An arginine in a loop of the target, a flavodoxin-like domain-containing protein from Actinomycetota, lay against the sheet of an 89-residue minibinder, forming salt bridges with two of its aspartates at once.

Target sequence: MKGLVVYYSKYGNGKIIAEAIASGLRETGHDIAVSDVGEKDTGPDFDFIVVGSPTRAGRMMGSVKRFIGRELKQAAWKGKKFIAFGTGFRPKGSGKFDQMGAKSAEKVYDAIRKAGLEPMMEAQKFFVKDMQGPLEEGEQERAVELGRSVGRLIRTG

Starting binder: MKMEFLFADINEEVLPQVEDAVRKYLPIFEEARRRGEDIDVSFDGDYEAGGRTYLIMVDKDADDPDKAWLGVVDRNEAREIAVIKLTLN

The predicted pose of the binder on its target:
Amino acid sequence: MKGLVVYYSKYGNGKIIAEAIASGLRETGHDIAVSDVGEKDTGPDFDFIVVGSPTRAGRMMGSVKRFIGRELKQAAWKGKKFIAFGTGFRPKGSGKFDQMGAKSAEKVYDAIRKAGLEPMMEAQKFFVKDMQGPLEEGEQERAVELGRSVGRLIRTG
Amino acid sequence: MKMEFLFADINEEVLPQVEDAVRKYLPIFEEARRRGEDIDVSFDGDYEAGGRTYLIMVDKDADDPDKAWLGVVDRNEAREIAVIKLTLN
């Protein structure tokens, strides 16, 4: 299948995750384009999309939100499958103040579903040690395995 | 300008740093509004208070041209400790 991975990444964490997901998908035989949201040429010919954003102030990046609302609302995307991911801090406790980390994943998920696409899975969260990086140990590998798992699922159709 | 604290686990030493970040952000935001650009307007700054390091982030709202979002991270704790809505008119 032909897939598109679109991301915004201020400090590189989201780019590493996007490329890792794409790597796992390619290993299972899919044609994957990876693009920064600011340099996006979406073309109409993708079968599915992966979209990711960092979490800033508990929110997704504005450029990602605009991409979803403008590009993914178009008829060519209606009913196509998606994966949403976000980067941020792992929750440190059970209080409501501890739940703001990686919340962009849920925001991206909700926005794409409202645009008329169908989720492949729940929103995916990838955790950082610090906003400027690095990722927590194992997160890049977990993103590669996500791509492999999805790629195996959709390969035979 | 109006600040609405949506949640905050910050002490009084951090509040002046929030105000300083807003003051630095405002001319960047004003320039982007004047140019009519449909882009992210984003500011990040490291701040020291009470022996701790904070990252203060301010981003333009995606939909409302008069709004921005401010987040405060305690870098020593790797934790978001505040989200503040800014109304810039």
């Amino acid at each position: 299948m032909k897939g598109l991975v679109v991301y915004y990444s201020k400090y590189g964490n989201g780019k590493i995750i996007a490329e890792a997901i794409a790597s796992g998908l390619r290993e299972t035989g899919h044609d994957i384009a990876v693009s920064d949201v600011g340099e996006k040429d979406t073309g109409p010919d993708f079968d599915f999309i992966v979209v990711g954003s960092p979490t800033r102030a508990g929110r997704m990046m504005g450029s990602v939100k605009r991409f979803i609302g403008r590009e993914l609302k178009q008829a060519a995307w209606k009913g196509k499958k998606f994966i949403a991911f976000g980067t941020g801090f792992r929750p440190k406790g059970s209080g409501k103040f501890d739940q703001m980390g990686a919340k962009s994943a849920e925001k991206v998920y909700d926005a794409i579903r409202k645009a008329g696409l169908e989720p492949m899975m729940e929103a995916q969260k990838f955790f950082v040690k610090d906003m400027q990086g690095p990722l927590e140990e194992g997160e890049q590998e977990r993103a590669v395995e996500l791509g492999r798992s999805v790629g195996r699922l959709i390969r035979t159709g | 300008m109006k600040m609405e604290f949506l949640f905050a686990d910050i002490n009084e030493e951090v509040l002046p740093q929030v105000e300083d970040a807003v003051r630095k952000y405002l001319p960047i935001f004003e320039e982007a509004r004047r140019r009519g650009e449909d882009i992210d307007v984003s500011f990040d700054g490291d701040y020291e208070a009470g022996g701790r390091t904070y990252l203060i982030m301010v981003d333009k709202d995606a939909d409302d041209p008069d709004k921005a979002w401010l987040g405060v991270v305690d870098r020593n704790e790797a934790r978001e400790i505040a989200v503040i809505k800014l109304t810039l008119n």

That arginine was R56, and its partners were the binder's D44 and D59. Elsewhere the target offered more positive charges (K10, R59, K65, R66, R70), nonpolar side chains (F89, F97, M100, M131) and the acidic D130. A script made each candidate by mutating the best binder so far, called the parent. All structures and binding outcomes here were predicted, and none was measured.

The first candidate combined R75Y, A78V and R79Q. The binder's R75 had bonded to target D130 and Q132, A78 rested on target F89, and R79 grazed the surface. By the model's reckoning, this variant was a far weaker binder than the parent. No reliable pose emerged, but tyrosine could not have kept the salt bridge.

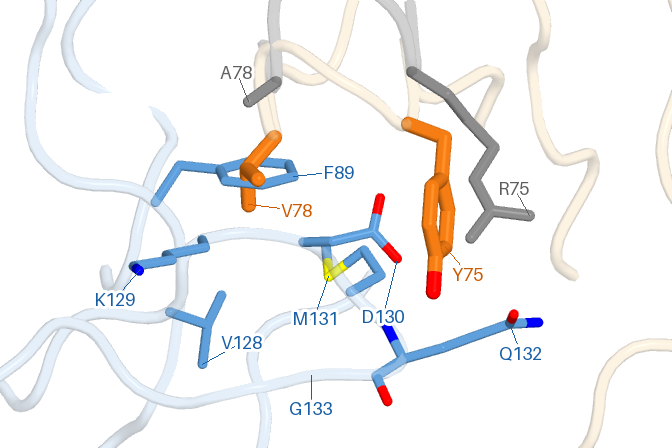
R75Y and A78V overlaid on the parent's pose near target F89, D130 and Q132, with old side chains gray, new ones orange and target residues blue. Throughout, dashed lines are the polar contacts of just the one model drawn; only those that persist from model to model count as bonds in the text.

Next came D40S, M57Q and V83L. D40 had engaged target M61, S63 and R66, M57 lay against target R56 and M131, and V83 met target A57. With these applied, binding was presumably much reduced. Q57 hydrogen-bonded to target Y11 and L83 kept its contact, but S40 now met target K10, and the binder's D44 lost its bridge to R56. The charge pairing seemed to have slipped.

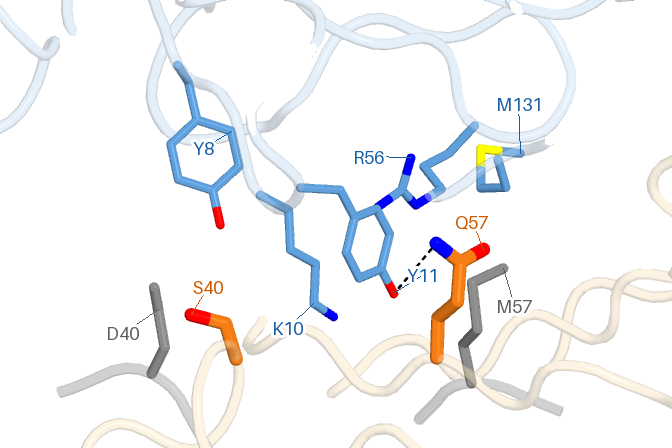
D40S and M57Q near target K10, Y11 and R56, with the parent overlaid on the new pose.

W69Q and E80V replaced a tryptophan lying against target R59 and a glutamate hydrogen-bonded to the backbone of target A57. The change helped predicted binding, and this candidate became the parent. Q69 took over that backbone bond and added one to R59, while V80 settled against target M100. A nonpolar valine plausibly suited the methionine, though neither mutation was tested alone.

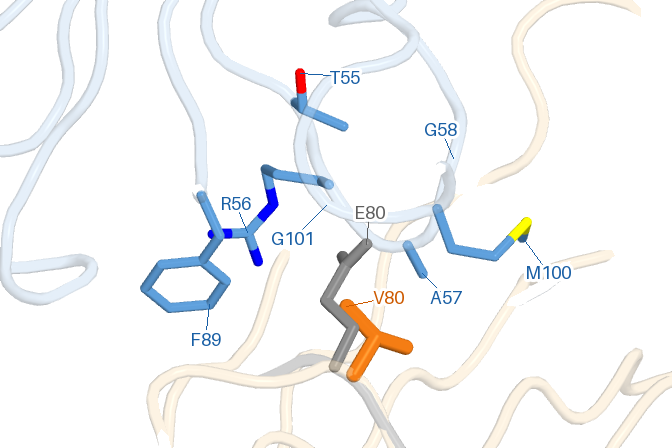
E80V with target A57, F89 and M100.

D44V, K60Q and A78G followed. D44 had contacted target K10, Y11 and R56, K60 had no steady partner, and A78 touched target F89. Put simply, the modelled binder stuck far less tightly. It had no dependable pose, perhaps because valine could replace neither the charge nor the hydrogen bond of D44.

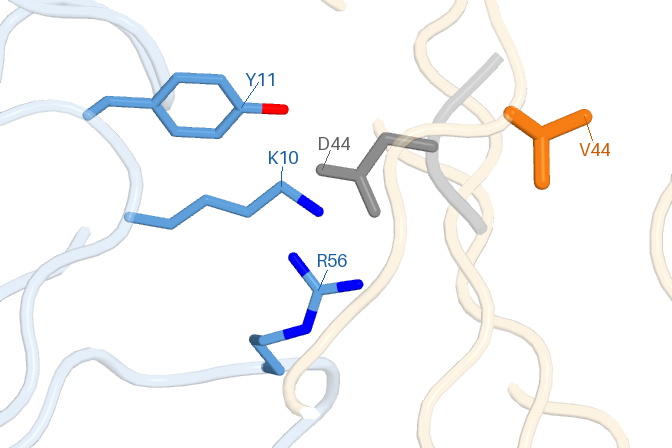
D44V overlaid on the parent's pose beside target K10, Y11 and R56.

K60S, A78F and K85E altered the unpartnered lysine, the alanine on target F89 and a lysine near the like-charged target R59. The binder's predicted hold loosened greatly. F78 still met F89, but the pose shifted and the binder's D40 lost its hydrogen bonds to target G62 and S63. The bulky ring may have displaced the binder.

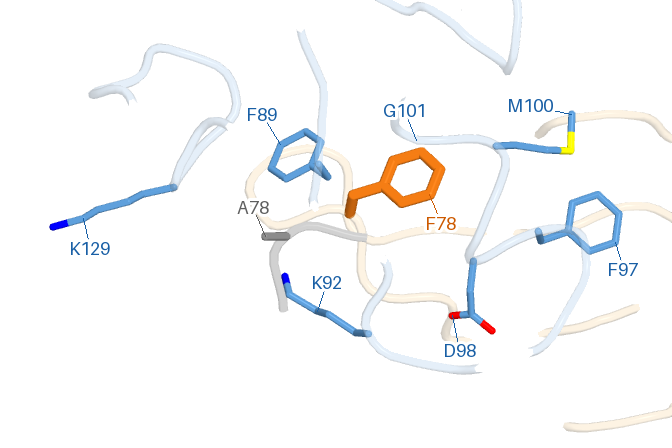
A78F among target F89, K92 and M100.

D46R, D61Q and R75N changed a residue skimming target Q132 and two that formed salt bridges, with target R59 and D130 respectively. The model rated this variant a much weaker binder than the parent. Its placement was uncertain, but neutralizing two charge pairs was a likely cost.

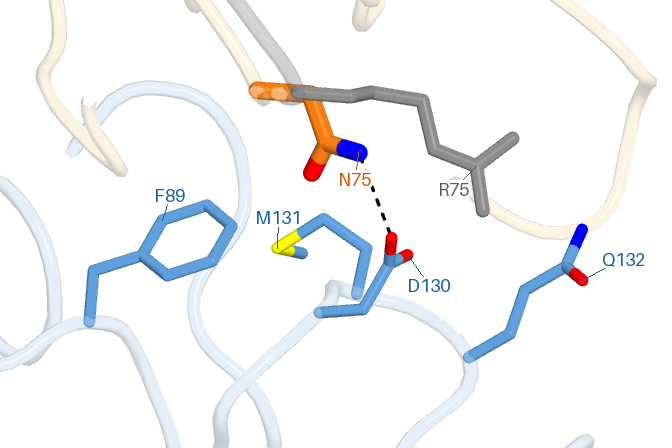
R75N near target D130 and Q132.

D44L, L55E and R75K involved the binder's partners for target R56, M131 and D130, in that order. With them applied, binding was presumably sharply reduced. There was no trustworthy pose to inspect. A greasy leucine among charges and a glutamate against methionine both looked like mismatches, whereas lysine at least preserved a charge.

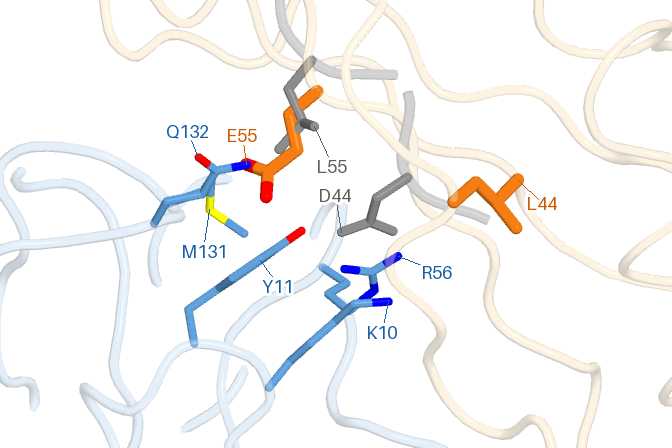
L55E and D44L overlaid on the parent's pose near target K10, R56 and M131.

In another candidate, F7N, D38W and V73L replaced residues touching target F97, R66 and F89, respectively. The change badly hurt computed binding. N7 hardly reached F97, W38 leaned on R66 without the old salt bridge, and L73 stayed on F89. The pose also moved, separating the binder's D44 from its bonds to target Y11 and R56, so the damage probably spread beyond the mutated sites.

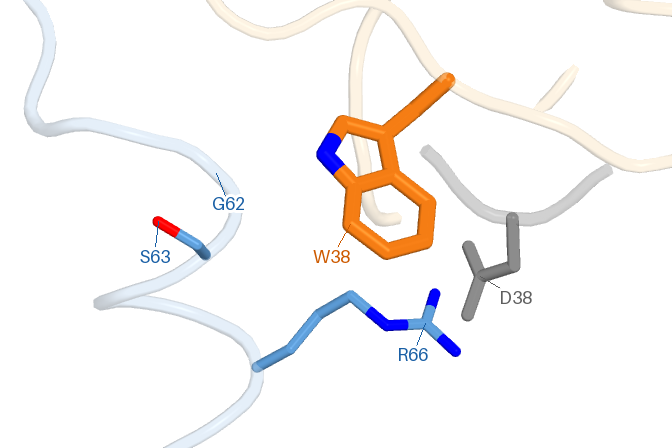
D38W near target S63 and R66, with the parent overlaid on the new pose.

Q69Y and N76E exchanged the glutamine bonded to target A57 and R59 and a loop residue with no lasting contact. In short, the binder was expected to stick about as before, and the parent stayed. Y69 lay against R59, while E76 remained free. Contact between ring and arginine may have offset the lost hydrogen bonds.

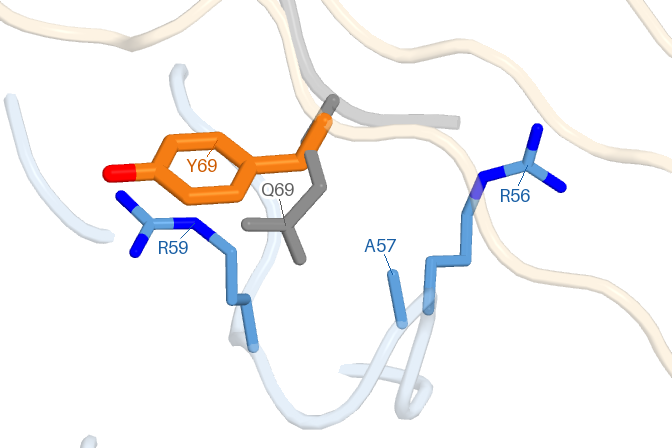
Q69Y beside target R56, A57 and R59.

Then came D38E, D46Q and K60D. D38 had paired with target R66, D46 brushed target Q132, and K60 was unengaged. The modelled hold loosened greatly. Yet the binder's E38, D60 and D40 all formed salt bridges with R66, so the contacts did not explain the loss.

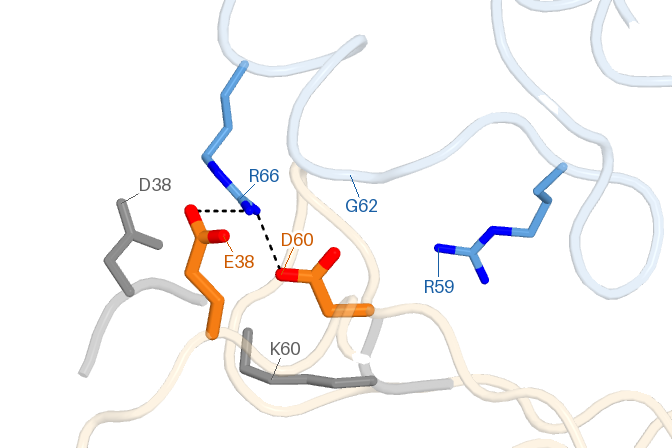
D38E and K60D near target R59 and R66, with the parent overlaid on the new pose.

D44S, Q69E and E77W replaced the aspartate at target R56, the glutamine at target A57 and R59, and a glutamate grazing target K92. By the model's estimate, this variant bound far more weakly than the parent. It could not be placed with confidence. Losing the acid at 44 was again a suspect, though not the only one.

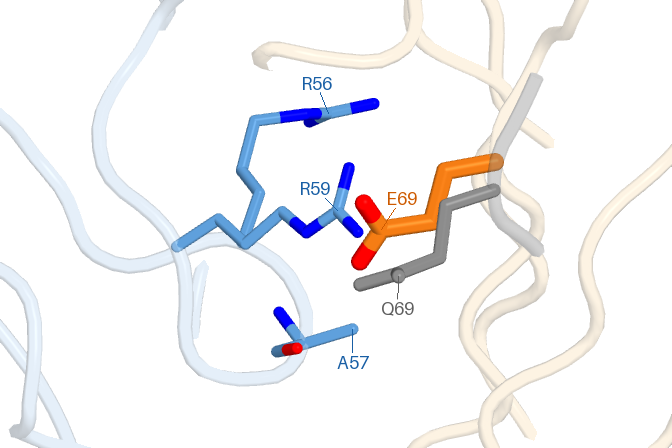
Q69E overlaid on the parent's pose beside target A57 and R59.

I39E, D46N and Q69W changed two residues in faint contact with target R66 and Q132, and swapped the glutamine at target A57 and R59 back to tryptophan. With these applied, binding was presumably enhanced, making this the new parent. E39 and N46 stayed peripheral, and W69 lay on R59. The binder's D40 regained its bridge to R66, and A78 gained a backbone hydrogen bond with target K92. Those indirect gains may have mattered, and glutamine's hydrogen bonds appeared dispensable.

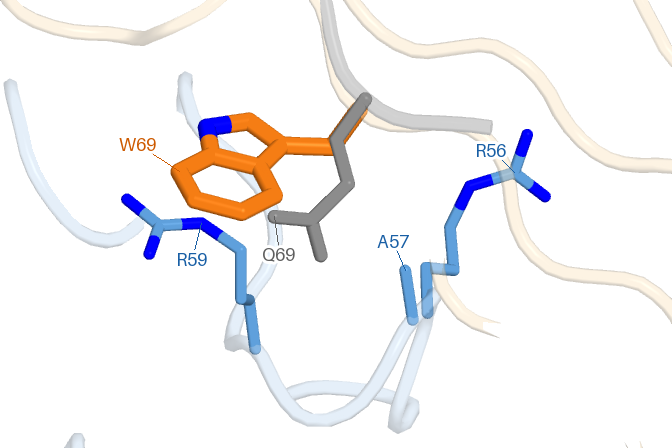
Q69W beside target R56, A57 and R59.

D63Y, L70F and A78E were tried next. D63 had paired with target K65, L70 skimmed target A57, and A78 met target F89 and K92. The change hurt predicted binding. Y63 traded the salt bridge for packing on target K65 and R66, F70 found no steady partner, and E78 sat near target D130. Repulsion between those two acids probably added to the cost.

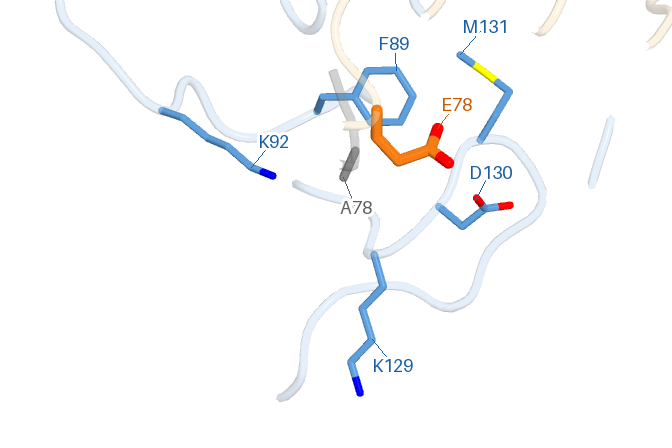
A78E among target F89, K92 and D130.

D44E, R75E and A78G lengthened the acid at target K10, Y11 and R56, reversed the charge facing target D130, and removed the methyl on target F89. The computed grip slackened considerably. E44 kept the polar bonds, but E75 and G78 scarcely reached their former partners, and the binder's V80 left target M100. That pointed more toward positions 75 and 78 than toward 44.

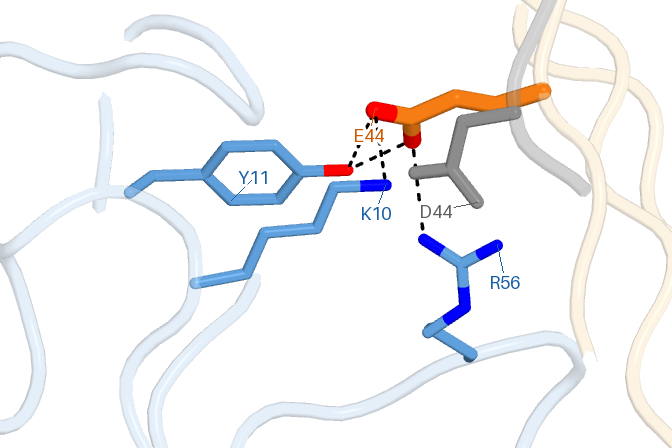
D44E with target K10, Y11 and R56.

P16K, E48R and R75K altered two residues without stable target contacts and the arginine bonded to target D130 and Q132. The model judged this variant a stronger binder than the parent, which it replaced. K75 kept both bonds, K16 and R48 stayed unengaged, and the binder's L55 gained contact with Q132. Lysine seemed to serve well at 75, but the contacts offered little explanation for the gain.

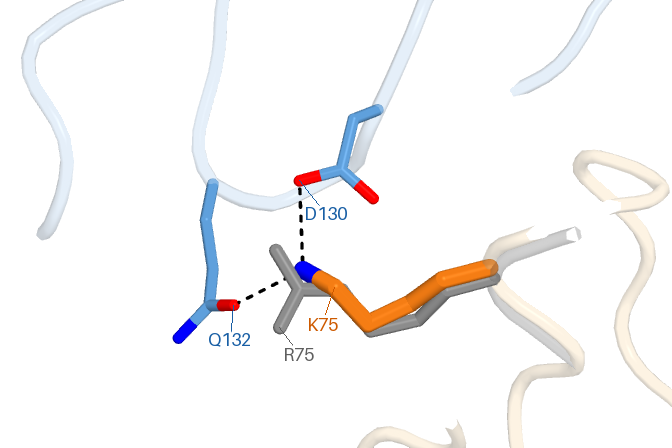
R75K facing target D130 and Q132.

N46M and E77D changed residues that only brushed target Q132 and K92. With both applied, binding was presumably greatly reduced. The replacements stayed marginal, while the binder's L55 and K75 lost their contacts with Q132. That may have contributed, though new bonds to target K10 and D98 left the size of the drop hard to explain.

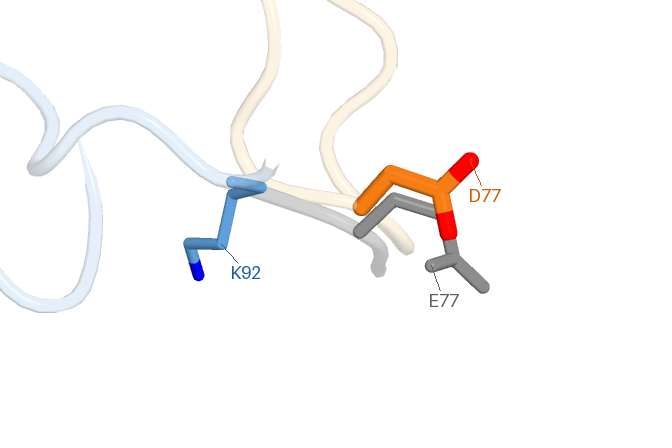
E77D beside target K92.

The best design overall was therefore the P16K, E48R and R75K candidate, which inherited I39E, D46N and E80V and had its original W69 restored. It was predicted to bind far better than the starting binder, with a confidently modelled interface.

Final binder: MKMEFLFADINEEVLKQVEDAVRKYLPIFEEARRRGEDEDVSFDGNYRAGGRTYLIMVDKDADDPDKAWLGVVDKNEARVIAVIKLTLN

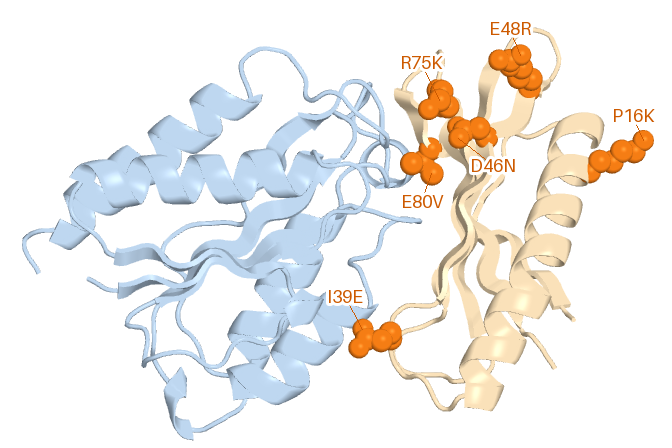
The final complex, with the target pale blue, the binder pale orange and side chains that differ from the start as orange spheres.

Because mutations always came in groups, the lessons for single positions remained inferences. The predictions favored acids facing the target's positive charges: binder position 44 at K10 and R56, 59 at R56, 61 at R59, 63 at K65, and 40 and 38 at R66 and R70. They also favored lysine or arginine at binder position 75, opposite target D130 and Q132.

Nonpolar binder residues carried the rest: F7, V80 and V83 around target M100, L55 on M131, M57 on R56, and V73 and A78 on F89. Position 69 accepted tryptophan, tyrosine or glutamine against target R59. The predictions argued against removing the acid at 44, the positive charge at 75 or the alanine at 78, since every candidate that did so fared worse than its parent.